# Designing a minibinder for an alkylmercury lyase

The target was an alkylmercury lyase from an unclassified Pseudogymnoascus.

Target sequence: MASPKTIQIQLLYIHDCPLVEAVRAALAASLAGTHVPVTVTETMCDCSSPTLLVNGSDVTGRLRMSTTELSCRLDLPTKEQISAAIRGLDSTSRQH

Starting binder: SYERRYQQAVAQIEAAVAKVKSPAKIKRWIRAFRRDVRNFLKPNDPKLARKGERFLDRIERRHFN

Here is the predicted structure of the unmutated complex.
């Protein structure tokens, strides 16, 4: 009960990422509409930036392609994708 | 789709570039974006990848001659 209820959210980004604030804003807006316990961790790393994970899954559906190669991505998560991932709305149409 | 989120990201990049006054930072951003365009976008949507390259070239010319 306690473990599956707490949603783990990870925001991964590179130093000085120009897009991370847009993702932070989208995440904050999504969290304002939820009552489920969440834990948010931000990690600065050499990665595809920004990447937002909900329980280890990229909310955009993109698989992680590189663990060490620094890049900036053009497929940003939307508020709707984040909200759906938090509430599991995509899981009602397919098993994740 | 990639196109809709591409247009959103482009708008955010333009806004960020307009605010920053560091050519070195802009050059680093361009390099990082170009890497993602080539590694992710090109295999999945080559026509959009070409648009992404042209957009990044335009930013580079605007700021670096």
């Amino acid at each position: 009960m306690a473990s599956p209820k707490t949603i783990q959210i990870q925001l991964l980004y590179i130093h000085d990422c120009p897009l991370v604030e847009a993702v932070r804003a989208a995440l904050a807006a999504s969290l304002a509409g939820t009552h489920v316990p969440v834990t948010v961790t931000e990690t600065m790393c050499d990665c595809s930036s920004p990447t937002l994970l909900v329980n280890g899954s990229d909310v955009t559906g993109r698989l992680r392609m590189s663990t060490t190669e620094l890049s900036c991505r053009l497929d940003l998560p939307t508020k709707e994708q984040i909200s759906a991932a938090i509430r599991g709305l995509d899981s009602t149409s397919r098993q994740h | 789709s990639y196109e809709r989120r591409y247009q959103q990201a482009v708008a955010q990049i333009e806004a960020a570039v307009a605010k920053v006054k560091s050519p070195a930072k802009i050059k680093r951003w361009i390099r990082a974006f170009r890497r993602d365009v080539r590694n992710f976008l090109k295999p999945n949507d080559p026509k959009l990848a070409r648009k992404g390259e042209r957009f990044l070239d335009r930013i580079e010319r605007r700021h670096f001659n």

All structures and binding effects described here were computed, not measured.

## 1. Position 12

The first design put glutamate in place of Gln12, a residue of the binder's first helix that rested against the target's Ala22. With this substitution applied, predicted binding was enhanced. Glu12 also reached the target's Leu19, and the binder's Arg5 gained a salt bridge to target Asp75. The new carboxylate had no charged partner, so closer seating of the helix may have been responsible. This design became the template, the best so far and the basis for further substitutions.

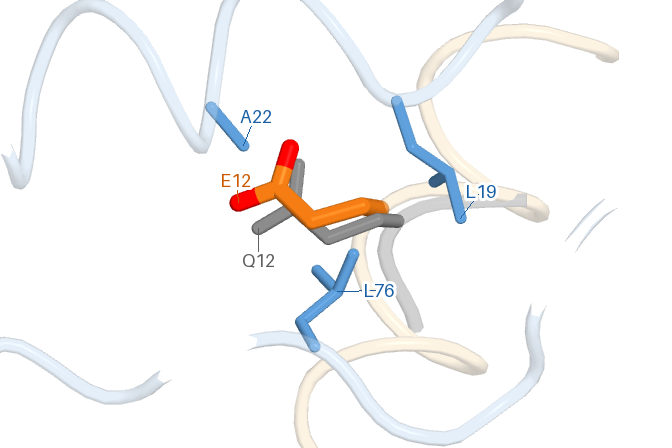
Glutamate (orange) in place of Gln12 (gray), with target Leu19, Ala22 and Leu76 (blue). These views use one predicted model apiece and draw its polar contacts as dashes; the discussion ignores those that don't recur across predictions.

## 2. Positions 29 and 40

In the binder's second helix, methionine went in place of Trp29 and aspartate in place of Phe40. Trp29 had covered target Pro18 and hydrogen-bonded to the Asp16 backbone, while Phe40 had lain against target Arg62. As far as predicted binding went, the pair was severely detrimental. No reliable complex emerged, and the loss of either aromatic ring could have been the cause.

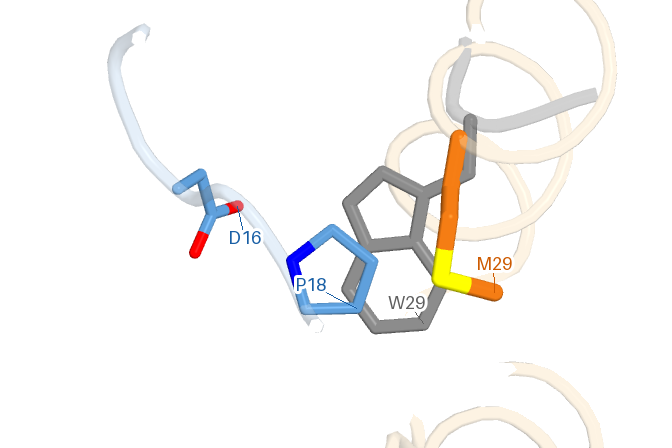
Methionine in place of Trp29, overlaid on the template's pose, with target Asp16 and Pro18.

## 3. Position 36

Glutamate was tried in place of Asp36, a second-helix residue that bonded to the target's Ser48 and Arg62 and touched Cys72 and Arg73. Engineered into the template, it loosened predicted binding. Glu36 kept the Arg62 salt bridge but traded the Ser48 hydrogen bond for one to the Leu74 backbone, and binder Arg5 lost its salt bridge. The extra methylene probably disturbed a close fit.

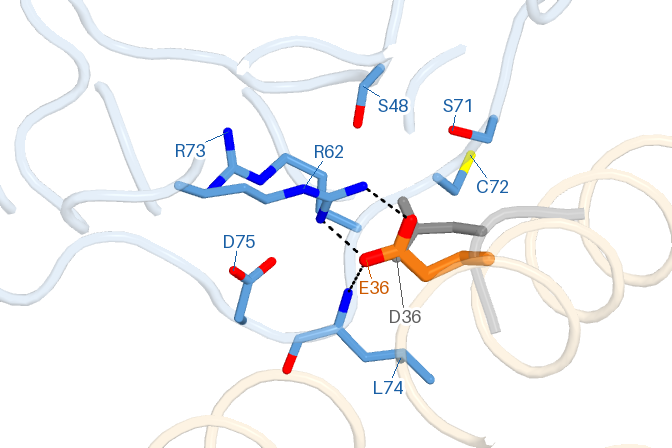
Glutamate in place of Asp36, with target Ser48, Arg62 and Leu74.

## 4. Positions 33 and 36

Glutamate in place of Asp36 was next combined with tryptophan in place of Phe33, whose ring sat among the target's Pro18, Leu19, Cys72, Arg73 and Leu74. In this variant, the modelled interaction was preserved, and the template stayed. Trp33 lost Leu19 but hydrogen-bonded to the Arg73 backbone, while Glu36 again missed Ser48. Since glutamate alone had been harmful, the indole apparently offset its cost.

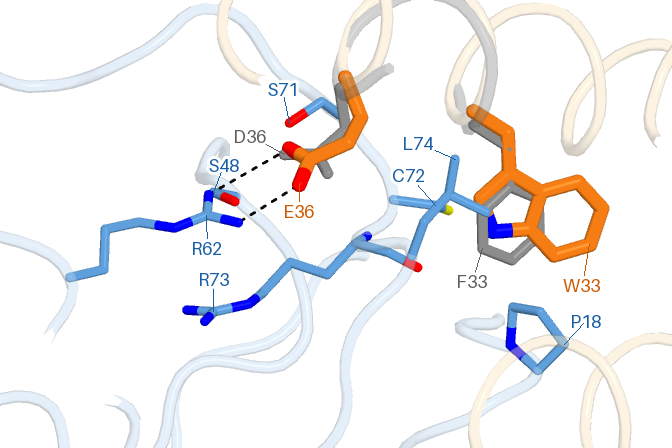
Tryptophan and glutamate in place of Phe33 and Asp36, with target Pro18, Arg62 and Arg73.

## 5. Position 5

Glutamine went in place of Arg5 in the first helix. The arginine had paired with target Asp75 and touched Leu76 and Thr78, but also lay near the positive Arg73. Predicted binding improved greatly. Gln5 hydrogen-bonded to target Gln81, and binder residues 5 and 6 made backbone hydrogen bonds with Leu76 and Leu74, respectively. A shorter, neutral side chain probably relieved repulsion and let the helix settle against this loop. The design became the template.

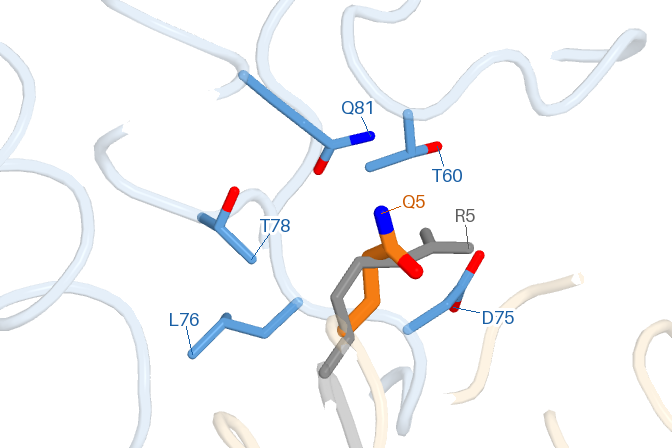
Glutamine in place of Arg5, with target Asp75, Leu76 and Gln81.

## 6. Position 36

Glutamate in place of Asp36, still the partner of target Ser48 and Arg62, was tested on the new template. Per the model, it probably lowered affinity. This time Glu36 kept both partners and added a hydrogen bond to target Ser71, so the contacts did not explain the decline.

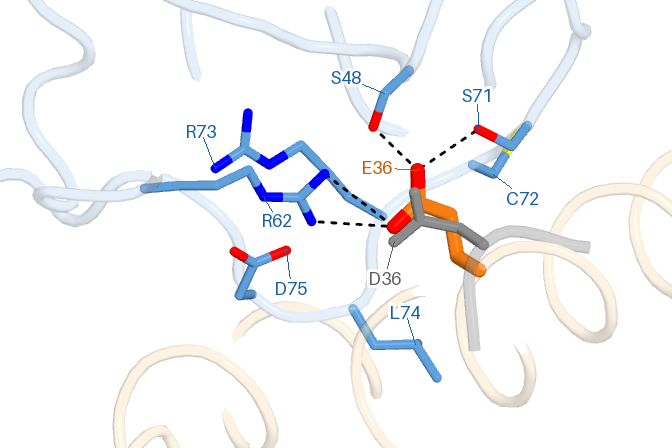
Glutamate in place of Asp36, with target Ser48, Arg62 and Ser71.

## 7. Position 12

Methionine was put in place of Glu12, which touched the target's Leu19 and Ala22. With this substitution applied, predicted binding was sharply reduced. Met12 reached only Ala22, and binder Gln5 lost its hold on target Gln81. The first helix may have shifted, undoing more than the local contact.

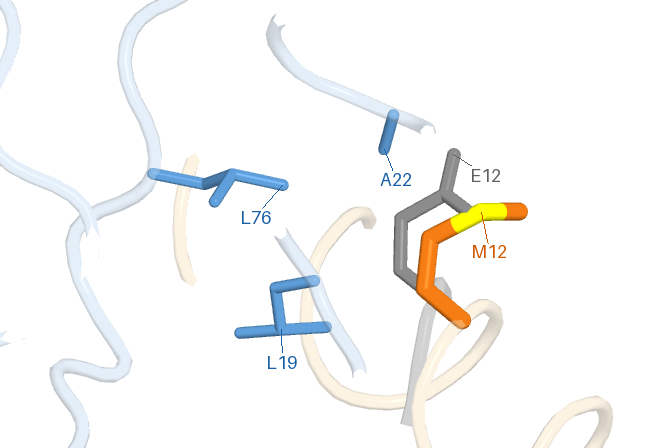
Methionine in place of Glu12, with target Leu19, Ala22 and Leu76.

## 8. Position 33

Histidine went in place of Phe33, the ring lodged between the target's Pro18–Leu19 and Cys72–Leu74 segments. For predicted binding, it was highly detrimental, and the binder could not be placed with confidence. The smaller, more polar imidazole presumably suited this largely nonpolar patch poorly.

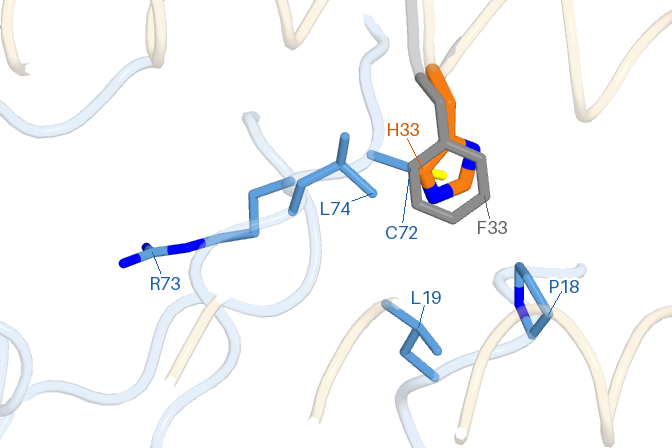
Histidine in place of Phe33, overlaid on the template's pose, with target Pro18, Leu19 and Leu74.

## 9. Positions 8 and 32

This design had asparagine in place of Gln8, which touched target Leu76, and leucine in place of Ala32, which met target Ser71 and Cys72. Engineered into the template, the pair tightened predicted binding. Asn8 still touched Leu76, while Leu32 kept the backbone hydrogen bond to Cys72 and extended to Leu70. The binder's Arg4 and Arg28 gained bonds to target Glu80 and the His15 backbone, respectively. Added nonpolar contact was a plausible cause, although neither substitution was tested alone. Both entered the template.

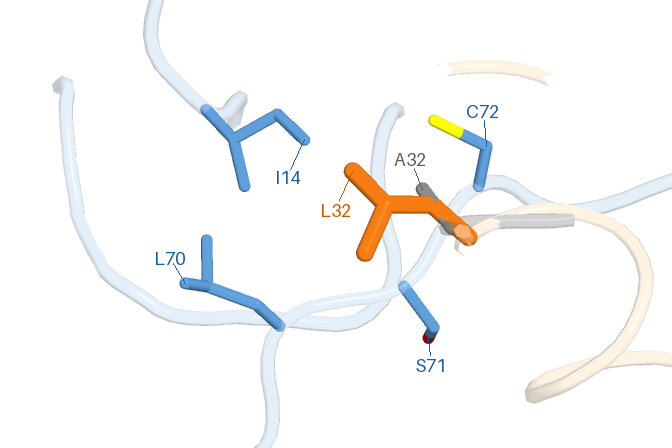
Leucine in place of Ala32, with target Ile14, Leu70, Ser71 and Cys72.

## 10. Position 32

Glutamine was tried in place of Leu32, which lay along the target's Leu70, Ser71 and Cys72. In this variant, the modelled interaction was greatly weakened, leaving no dependable binding arrangement. Since both alanine and leucine had been accommodated, the likely problem was a polar amide in a site suited to hydrocarbon.

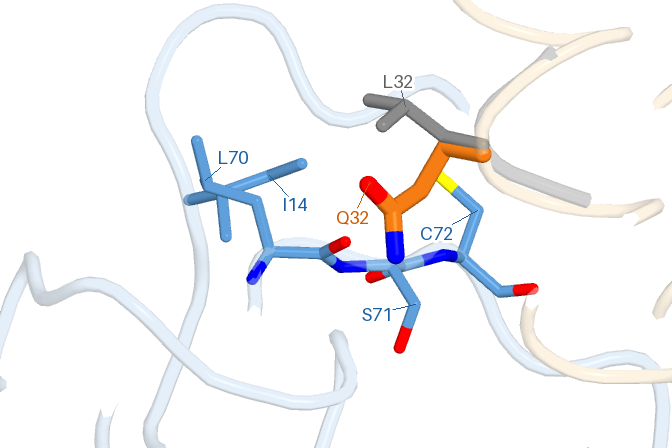
Glutamine in place of Leu32, overlaid on the template's pose, with target Leu70, Ser71 and Cys72.

## 11. Position 33

Tryptophan alone went in place of Phe33, which spanned the target's Pro18 and Leu74 loops. Predicted binding held, and the template was unchanged. Trp33 retained Pro18, Leu19, Cys72 and Leu74 but not Arg73. The site seemed to accept a larger hydrophobic ring without rewarding it.

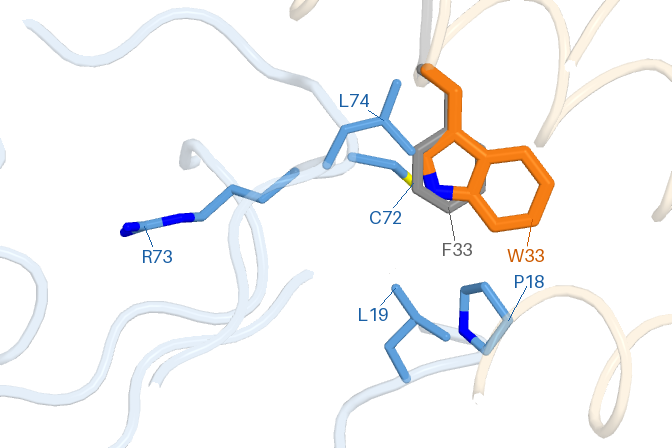
Tryptophan in place of Phe33, with target Pro18, Leu19, Cys72 and Leu74.

## 12. Positions 29 and 52

Threonine went in place of Trp29, the partner of target Asp16 and Pro18, and isoleucine in place of Gly52, a third-helix residue that only grazed target Leu74. Per the model, the pair probably lowered affinity drastically, and no trustworthy complex was found. Loss of the indole would fit design 2 as well, but isoleucine could also have crowded the space left by glycine.

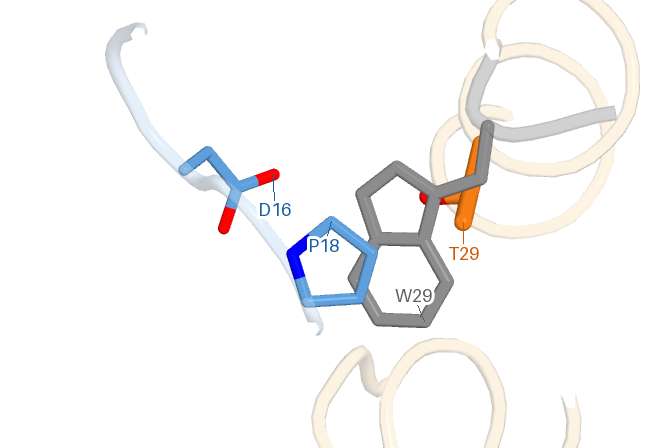
Threonine in place of Trp29, overlaid on the template's pose, with target Asp16 and Pro18.

## 13. Position 33

Arginine was put in place of Phe33, whose neighbors included the target's Pro18, Leu74 and Arg73. With this substitution applied, predicted binding was strongly reduced. Arg33 hydrogen-bonded to the Arg73 backbone but lost Pro18 and Leu74, and binder Asp36 parted from target Ser48. As with histidine, a polar group apparently could not stand in for a broad hydrophobic face.

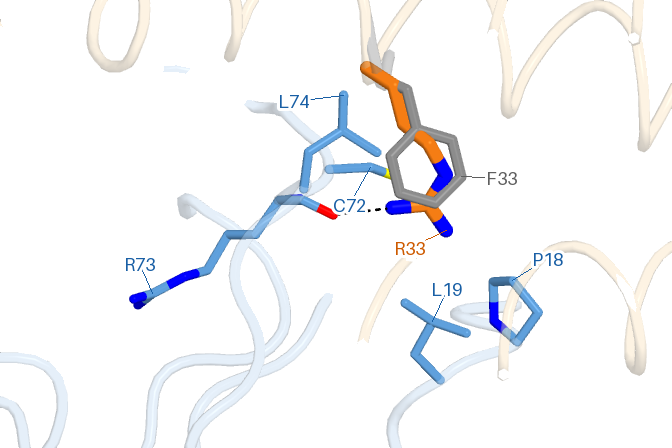
Arginine in place of Phe33, with target Pro18, Arg73 and Leu74.

## 14. Positions 39 and 40

Late in the second helix, glutamine went in place of Asn39, which hydrogen-bonded to target Glu69, and leucine in place of Phe40, which leaned on target Arg62. As far as predicted binding went, the pair was detrimental. Gln39 merely brushed Glu69, while Leu40 kept Arg62 and added target Met65. Losing either the hydrogen bond or the aromatic ring beside the arginine could have mattered.

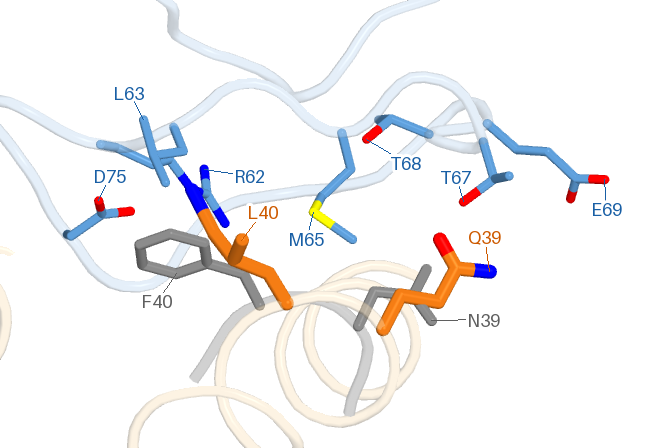
Glutamine and leucine in place of Asn39 and Phe40, with target Arg62, Met65 and Glu69.

## 15. Position 4

Leucine was tried in place of Arg4, which formed a salt bridge from the first helix to target Glu80. Engineered into the template, it preserved predicted binding and was not adopted. Leu4 made only glancing contact with target Thr78. The salt bridge presumably contributed little, as is common at the edge of an interface.

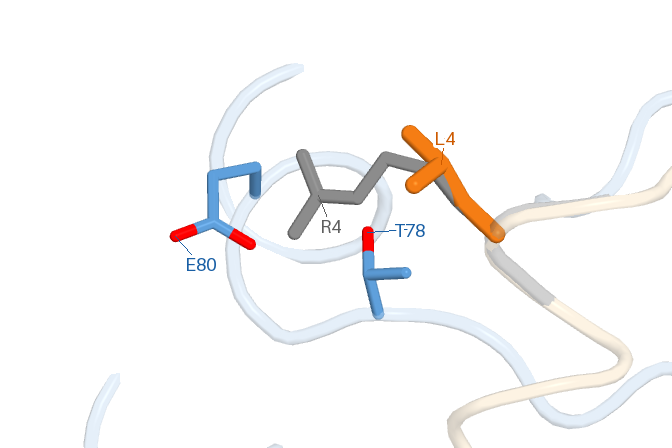
Leucine in place of Arg4, with target Thr78 and Glu80.

## 16. Positions 6 and 36

Aspartate went in place of Tyr6, which covered target Leu74, and serine in place of Asp36, which bonded to target Ser48 and Arg62. In this variant, the modelled interaction was severely weakened. Asp6 scarcely reached Leu74, Ser36 made only a hydrogen bond to the Cys72 backbone, and binder Gln5 lost its backbone bond to Leu76. Uncovering Leu74 and removing the Arg62 salt bridge were both plausible causes.

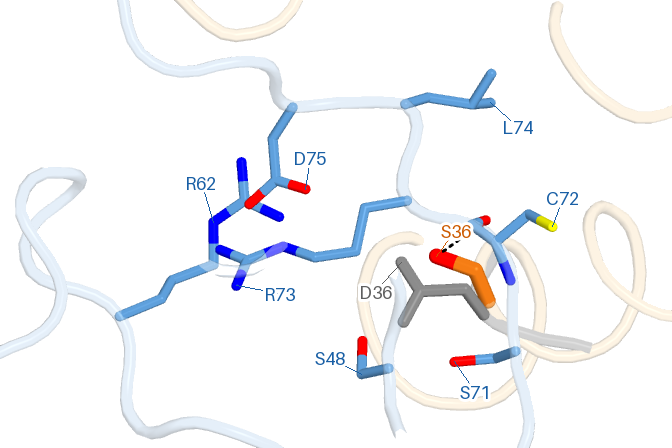
Serine in place of Asp36, with target Ser48, Arg62 and Cys72.

## The final design

Design 9 was the best overall, carrying Gln5, Asn8, Glu12 and Leu32. It was predicted to bind far better than the starting binder, through a confidently modelled interface.

Final binder: SYERQYQNAVAEIEAAVAKVKSPAKIKRWIRLFRRDVRNFLKPNDPKLARKGERFLDRIERRHFN

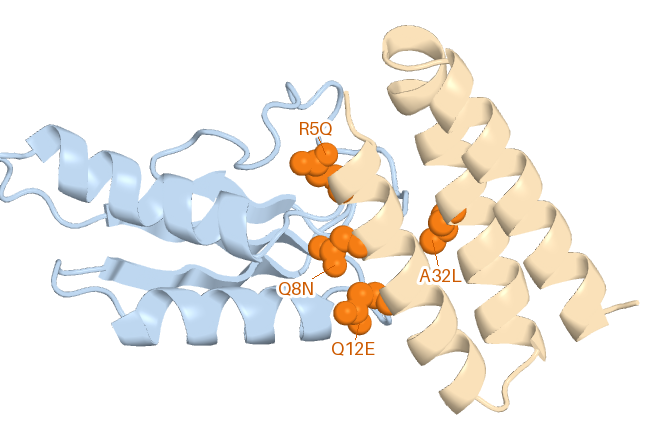
The final complex, with the target pale blue, the binder pale orange and the changed side chains as orange spheres.

## What the target wanted

The predictions favored a hydrophobic center on the binder's second helix: phenylalanine or tryptophan at 33, between the target's Pro18 and Leu74, and leucine at 32, against Leu70–Cys72. Beside these, aspartate at 36 was preferred to glutamate for engaging target Ser48 and Arg62. On the first helix, the predictions favored neutral glutamine over arginine at 5, near target Leu76 and Gln81, and glutamate at 12, while the charge at 4 was dispensable.

The binder's Tyr6, Trp29, Asn39 and Phe40 seemed worth keeping, although each was changed only as part of a pair. The clearest choices to avoid were histidine or arginine at 33, glutamine at 32 and methionine at 12, each of which alone caused a large predicted loss of binding.